A phenylalanine at the end of a helix marks the site studied here on small ribosomal subunit protein eS24 from Nitrososphaerota. A minibinder of 74 residues was modelled against this site and altered one mutation at a time, with each candidate made from and compared with the current lead, the best design up to that point. All structures and effects on binding came from calculation rather than experiment.

Target sequence: MGIKMLEKLSESRNDVIGRSELILVADVDGGTPSRGETIKAVSELLKIDTNRLALVRIKPSFGSSKTLINVRVYDTPEALLIFEPRYRLIRQGLLEPKKEKGRAAS

Starting binder sequence: DPILRMLERLYEKLYRNVEAAMRDIIRFAREFVGRDGDPDAYENLMRLLALARKNGRLTEAQYRELVRRVKALQ

Structure prediction before any mutation:
Amino acid sequence: MGIKMLEKLSESRNDVIGRSELILVADVDGGTPSRGETIKAVSELLKIDTNRLALVRIKPSFGSSKTLINVRVYDTPEALLIFEPRYRLIRQGLLEPKKEKGRAAS
Amino acid sequence: DPILRMLERLYEKLYRNVEAAMRDIIRFAREFVGRDGDPDAYENLMRLLALARKNGRLTEAQYRELVRRVKALQ
Repeated sequence: MGIKMLEKLSESRNDVIGRSELILVADVDGGTPSRGETIKAVSELLKIDTNRLALVRIKPSFGSSKTLINVRVYDTPEALLIFEPRYRLIRQGLLEPKKEKGRAAS
Repeated sequence: DPILRMLERLYEKLYRNVEAAMRDIIRFAREFVGRDGDPDAYENLMRLLALARKNGRLTEAQYRELVRRVKALQ
């Protein structure tokens, strides 16, 4: 695992939507961690199921082992499904691509 | 994603001014849910209404009226 350390730097809260936006810092070996590695590490750090997490951005620092991570934590999986783009939900394995079923054979 | 930003603002407005938010929800639905609309917008809007009802931001009567109006656009 390329993430050696992961800790929360800041947190801001939107109580109306039921969402927290977190900035985390990771100390990483061997370049930018994959999105899958990152969301797994965040889930383990926060003790929150991935169906309540949205990985918004991984931003490495040039010339540094430090990487900034923007993640959103939703109070419920329902809110995540409403307020996150479908491409992110699909990429995180939280939503199946549905459009292929309706496509006509050519 | 402009549709997602609109959904967030609609939900936030339900907290501030339910009557204005209900009018804005109908306007959103007319633009994005009706004929030639985005089927994902319909699904997300219906989820938003259910969440708003569950969280007490809409009364049952308000929820039923919005659902009726949105479904009529299908």

The phenylalanine, target F83, formed a largely nonpolar patch with A79, L81 and I82 of the same helix and with V16 and I17 of a nearby loop. In the starting model, helix 1 of the binder laid L4, E8, Y11, E12 and Y15 across the loop and the region around F83. Helix 3 set R47, L48 and L51 against target I82, while its D40 and E43 formed salt bridges with target R86.

The first candidate carried E12W, in binder helix 1, and was predicted to bind much more weakly. The glutamate had hydrogen-bonded to target N14 while resting against V16 and I17. With tryptophan in its place, no reliable binding pose was found. The indole ring cannot accept a hydrogen bond as a carboxylate does, and it was probably also too bulky to lie along this loop.

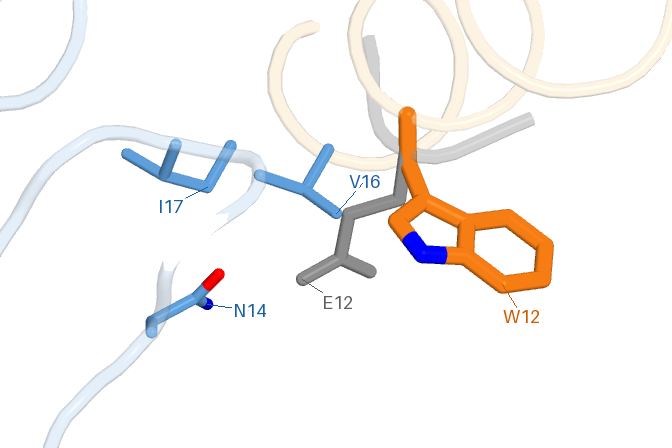
E12W beside target N14, V16 and I17, with the old side chain in gray, the new one in orange and the target's residues in blue. The close-ups each come from a single predicted structure, whose polar contacts are dashed; only those that persist from model to model count as bonds in the text.

R69E, a charge reversal in binder helix 4, was predicted to strengthen binding. Neither the arginine nor the glutamate made lasting contact with the target, and elsewhere binder D40 stopped packing against target R86, so the contacts did not explain the gain. An indirect effect through the binder's overall charge or the stability of its helix was possible. This candidate became the current lead.

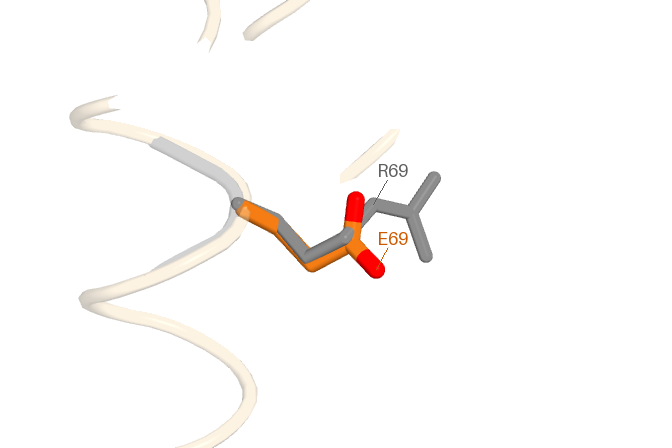
The R69E mutation, with no target residue near enough to be drawn.

With Y15K in helix 1, predicted binding was essentially unchanged. The lysine lay against target V16 as the tyrosine had, and binder D40 again packed against target R86. The methylene groups of lysine can cover a small nonpolar side chain while its charged tip stays in water, which suggested that this contact did not require a ring. The mutation was not kept.

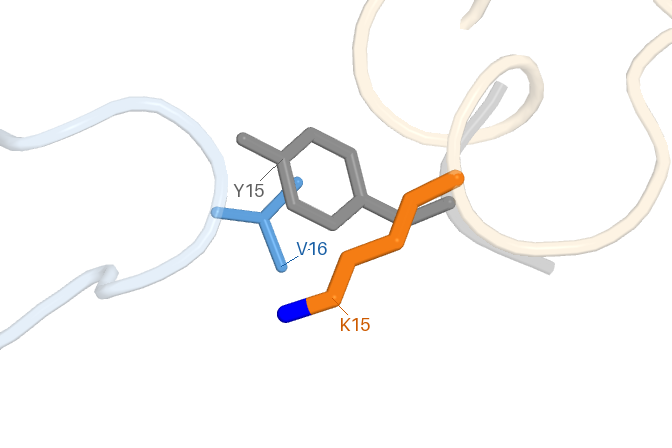
Y15K next to target V16.

The helix 3 mutation R47W was predicted to destabilize the complex severely. In the current lead the arginine leaned on target I82, and the tryptophan candidate could not be placed on the target with any confidence. Although a large nonpolar ring might seem a good partner for isoleucine, it probably could not reproduce the fit of a slender, flexible chain with a water-exposed tip. Binder R47 stayed.

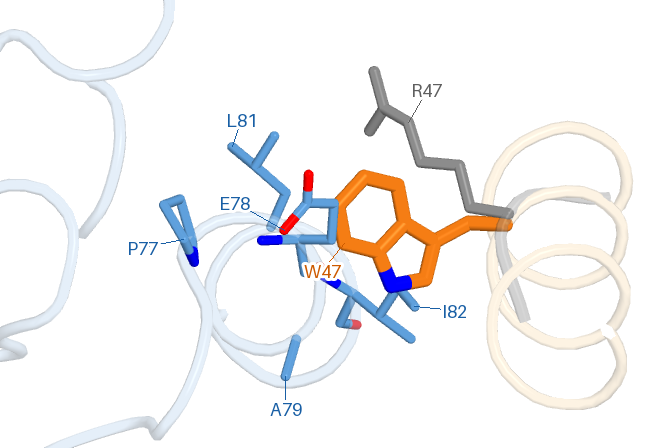
R47W laid onto the earlier design's pose, with target P77, E78, A79, L81 and I82.

E43Q, one turn earlier in helix 3, made no appreciable difference to predicted binding. The glutamate had formed salt bridges with target R86 and K98 in the starting model, but in the current lead it had no persistent partner, and the glutamine found none either. Removing the charge therefore appeared to cost little, implying that those early pairings were peripheral. The current lead was retained.

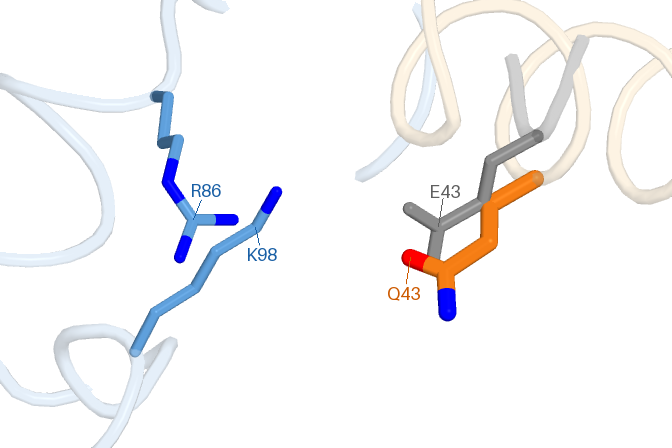
E43Q with target R86 and K98.

The candidate with N44Y, at the next position in helix 3, was predicted to bind about as well as the current lead. The asparagine had only grazed target I82, whereas the tyrosine packed against I82 and R86 and hydrogen-bonded to the backbone of R86. A longer side chain could thus reach the target from here, but the added contacts brought no net benefit, perhaps because they were offset by the cost of accommodating the ring and stripping water from polar groups. N44Y was set aside.

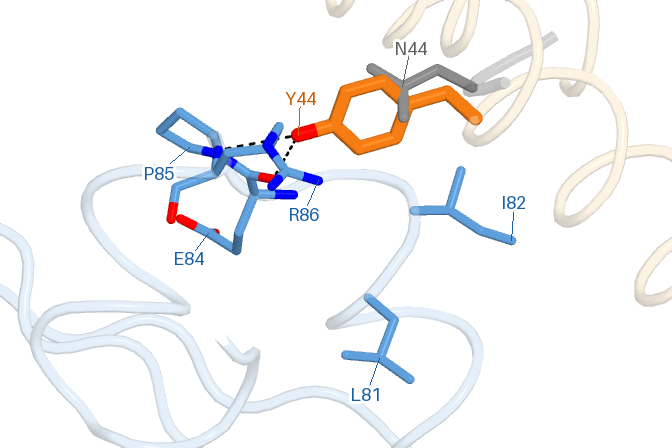
N44Y with target L81, I82, E84, P85 and R86.

F32Y added a hydroxyl group to a ring in binder helix 2 and was predicted to stabilize the complex. Neither ring touched the target consistently. The accompanying change was in helix 3, where binder L48 regained the packing against target I82 seen in the starting model. The tyrosine may have adjusted how the binder's helices sat together and so improved the presentation of L48, although the contacts did not establish this. F32Y joined R69E in the current lead.

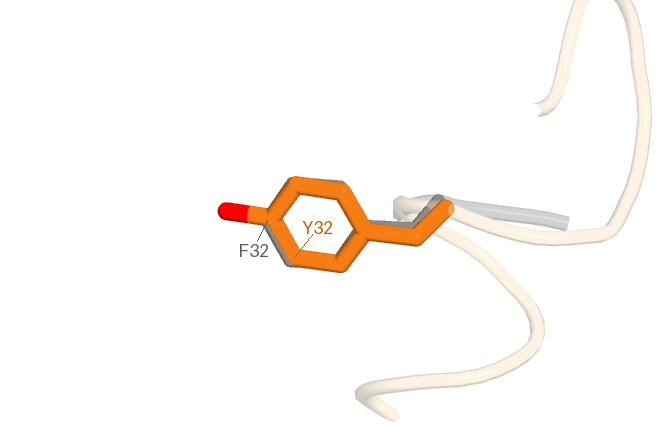
The F32Y mutation, which lies too far from the target for any of its residues to be shown.

For L4M, near the start of helix 1, predicted binding was far weaker. The methionine packed against target F83, E84 and P85, just as the leucine had, and the only contact lost was that of binder Y11 with target I17. This modest change did not fully account for so large an effect. Branched leucine may have filled the space beside F83 and P85 more snugly than the more flexible methionine, helping to hold the rest of helix 1 in position.

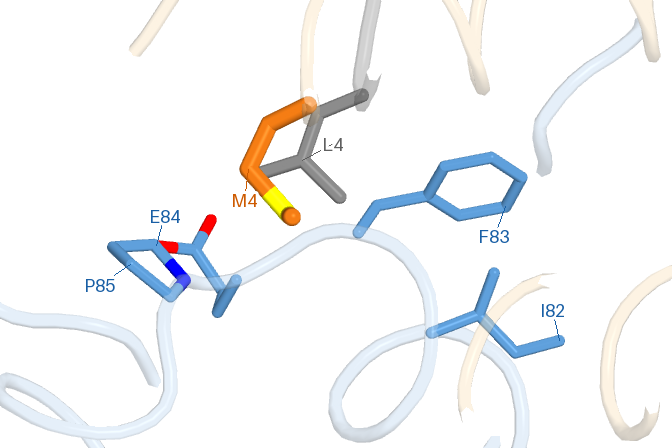
L4M with target I82, F83, E84 and P85.

K54Q, toward the end of helix 3, was predicted to weaken binding. The lysine had formed a salt bridge with target E78, and the glutamine made no sustained contact with the target. Glutamine is polar but shorter and uncharged, so the loss of attraction to this acidic residue was the likely cause. The lysine was retained.

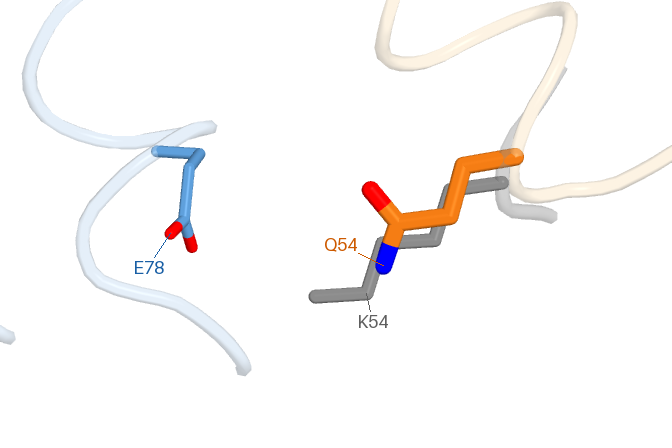
K54Q near target E78.

Y15H in helix 1 left predicted binding at about the same level. The histidine preserved the contact with target V16, although binder Y11 no longer packed against that valine. Since tyrosine, lysine and histidine had performed similarly, position 15 seemed able to cover V16 with side chains of quite different chemistry. With no advantage to the change, the current lead kept its tyrosine.

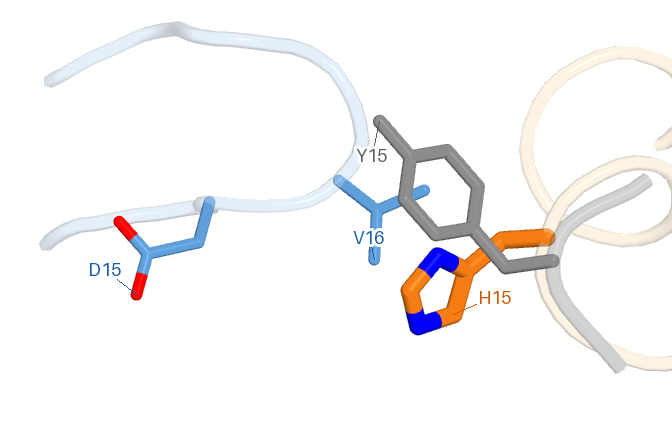
Y15H beside target D15 and V16.

The candidate bearing L48Y in helix 3 was predicted to bind much worse. The leucine had packed against target I82, while the tyrosine touched both I82 and F83. The wider contact was apparently a poor fit: a larger ring may have crowded the middle of the interface, or carried its hydroxyl into nonpolar surroundings without a hydrogen-bonding partner. The mutation was discarded.

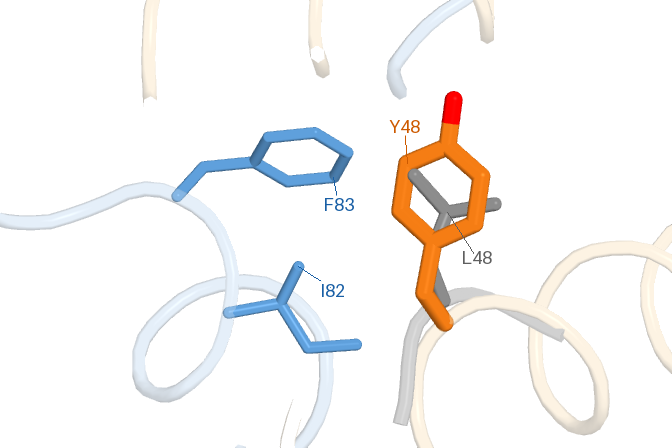
L48Y against target I82 and F83.

Y11L, in the middle of helix 1, was predicted to weaken binding sharply. The tyrosine had spanned target V16, I17 and F83, linking the loop and helix portions of the site. The leucine candidate yielded no dependable model of the complex. Nonpolar character alone was evidently insufficient, and the reach and flat face of the aromatic ring were probably needed to cover both portions at once.

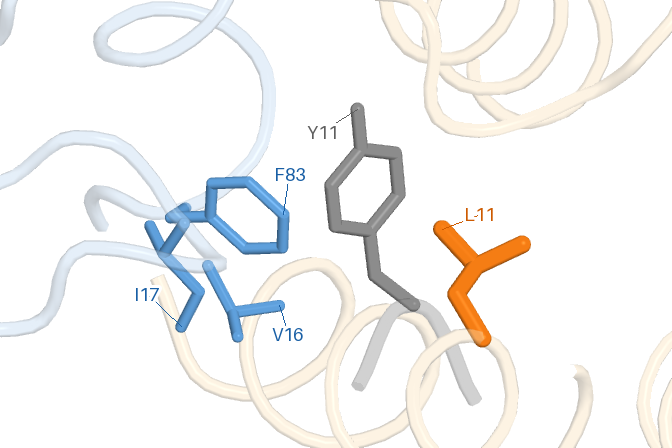
Y11L superimposed on the earlier design's pose, with target V16, I17 and F83.

With K54Y in helix 3, the complex was predicted to be greatly destabilized. Like glutamine before it, tyrosine gave up the salt bridge with target E78 and gained no stable contact in return. Elsewhere, binder E43 paired with target R86, but binder R47 also came close to R86, bringing like charges together. The lost salt bridge plausibly contributed at both substitutions, and this repulsion or the bulk of the ring may have made the penalty larger here.

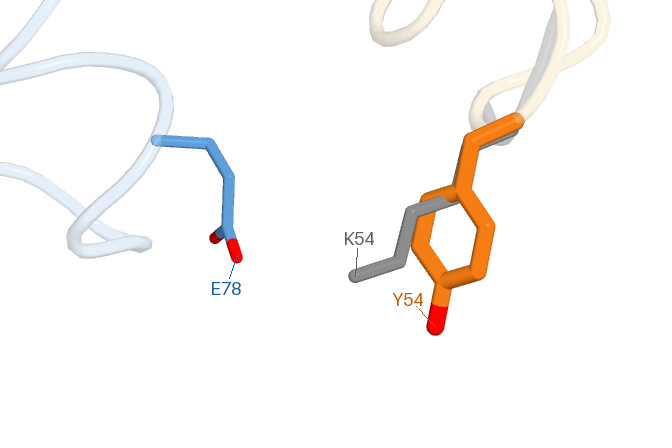
K54Y near target E78.

R47I in helix 3 gave a candidate predicted to bind far more weakly. The arginine of the current lead lay along target L81 and I82, and with isoleucine no credible pose emerged. Both a large and a compact nonpolar residue had now fared badly at this position. The results suggested that arginine's long, flexible stem, its charged end, or both were important, even though its contacts were with nonpolar residues.

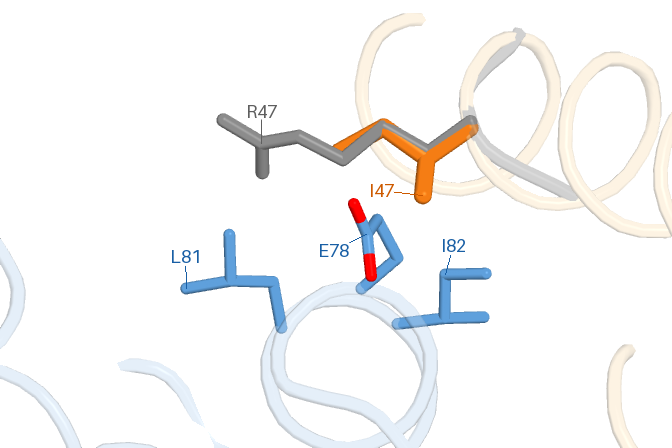
R47I placed on the earlier design's pose, with target E78, L81 and I82.

The mutation L51Q, one turn further along helix 3, was predicted to destabilize the complex markedly. The leucine had packed against target A79 and I82, but the glutamine held no contact and the binder shifted on the target. Binder E12 also lost its packing with target I17, and binder K54 its salt bridge with target E78. A polar amide is poorly suited to alanine and isoleucine, and the spread of the losses to helix 1 suggested that L51 helped anchor the whole binder.

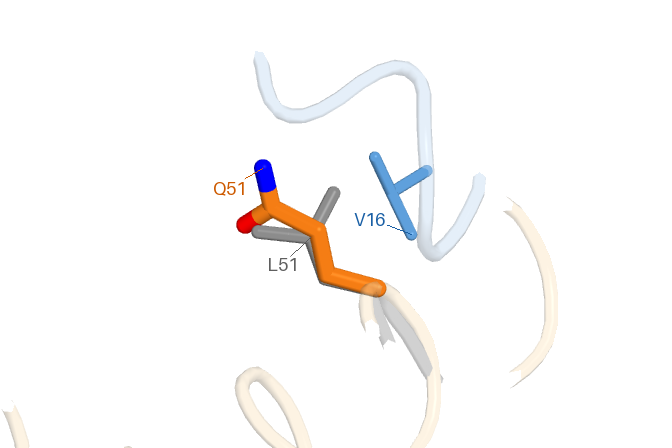
L51Q with the old binder laid onto the new pose, and target V16 drawn.

Predicted binding was much weaker with E8P in helix 1. The glutamate had packed against target I17 and F83 and formed a salt bridge with R19, whereas the proline candidate had no well-defined position on the target. Proline removes the charge and the reach of the side chain, and it also lacks the backbone NH that sustains a helix. Lost contacts and a distorted helix were both likely and could not be separated.

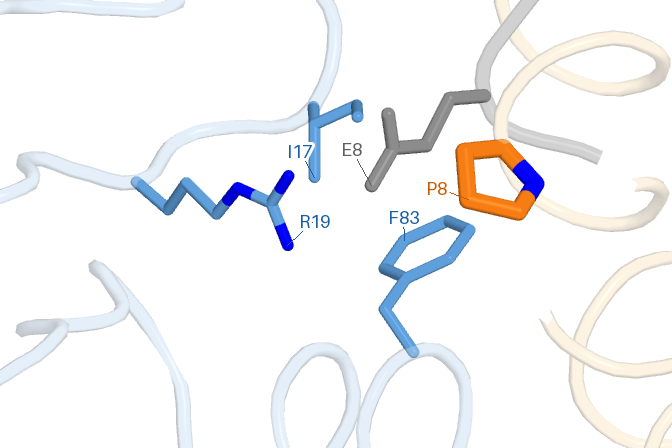
E8P with target I17, R19 and F83.

L51N in helix 3 was predicted to bind far worse than the current lead. The leucine's packing against target A79 and I82 gave way to a model with no trustworthy pose. Asparagine is close to leucine in size and branching but is polar, and it is also less favorable in helices. Taken with the glutamine result, this pointed to a need for a nonpolar side chain at position 51.

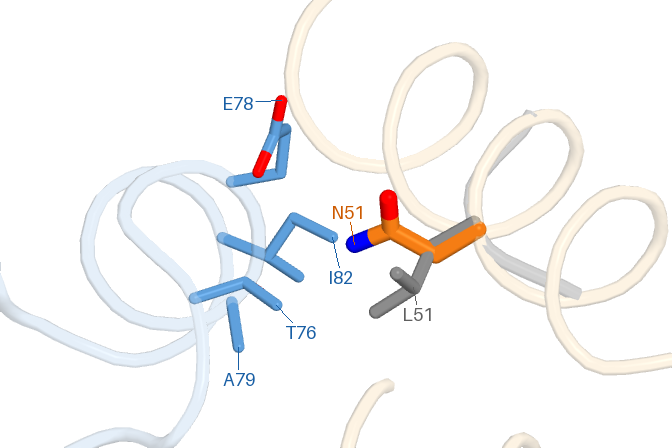
L51N overlaid on the earlier design's pose, with target T76, E78, A79 and I82.

The candidate with N44R in helix 3 was predicted to bind more tightly. The asparagine had merely brushed target L81 and I82, while the arginine hydrogen-bonded to the backbone of L81, I82 and E84. Carbonyl groups at the end of a helix lack their usual partners, and arginine can donate hydrogen bonds to several at once. This capping of the target helix, which tyrosine had not provided, probably explained the gain. It came despite the loss of binder L4's packing against target E84 and of the salt bridges from binder D40 to target K98 and from binder K54 to target E78. N44R was carried forward.

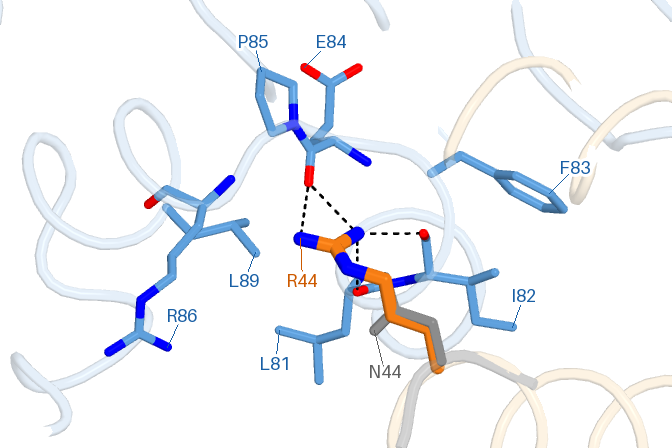
N44R with target L81, I82, F83, E84, P85, R86 and L89.

The best design overall combined R69E, F32Y and N44R. It was predicted to bind much more tightly than the starting binder, and its interface was modelled with confidence.

Final binder sequence: DPILRMLERLYEKLYRNVEAAMRDIIRFAREYVGRDGDPDAYERLMRLLALARKNGRLTEAQYRELVREVKALQ

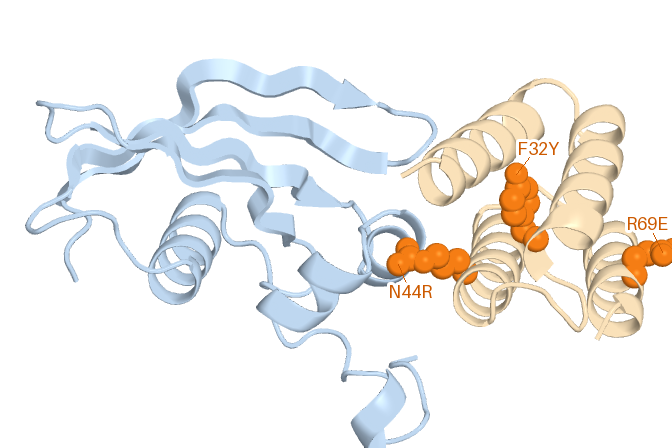
The whole final complex, with the target in pale blue, the binder in pale orange and the side chains that differ from the start as orange spheres.

Taken together, the predictions favored a binder that covered the target's nonpolar patch closely and met the polar groups around its rim. On binder helix 1, they favored leucine at position 4 against target F83 and P85, an aromatic ring at position 11 across V16, I17 and F83, and glutamates at positions 8 and 12 to engage R19 and N14. On helix 3, they favored leucines at positions 48 and 51 against target I82, with L51 also covering A79, and arginines at position 47 along L81 and I82 and at position 44 to cap the target helix. Binder R57 also hydrogen-bonded to the backbone of target V16 in the final model, but it was never varied.

Binder positions 15 and 43 tolerated the changes tried, and Y32 and E69 were favored without touching the target. Lysine was preferred at position 54, although its salt bridge with target E78 was absent from the final model. The predictions weighed against bulky rings at positions 12, 47, 48 and 54, polar amides at position 51, proline at position 8, and even the nonpolar replacements L4M, Y11L and R47I.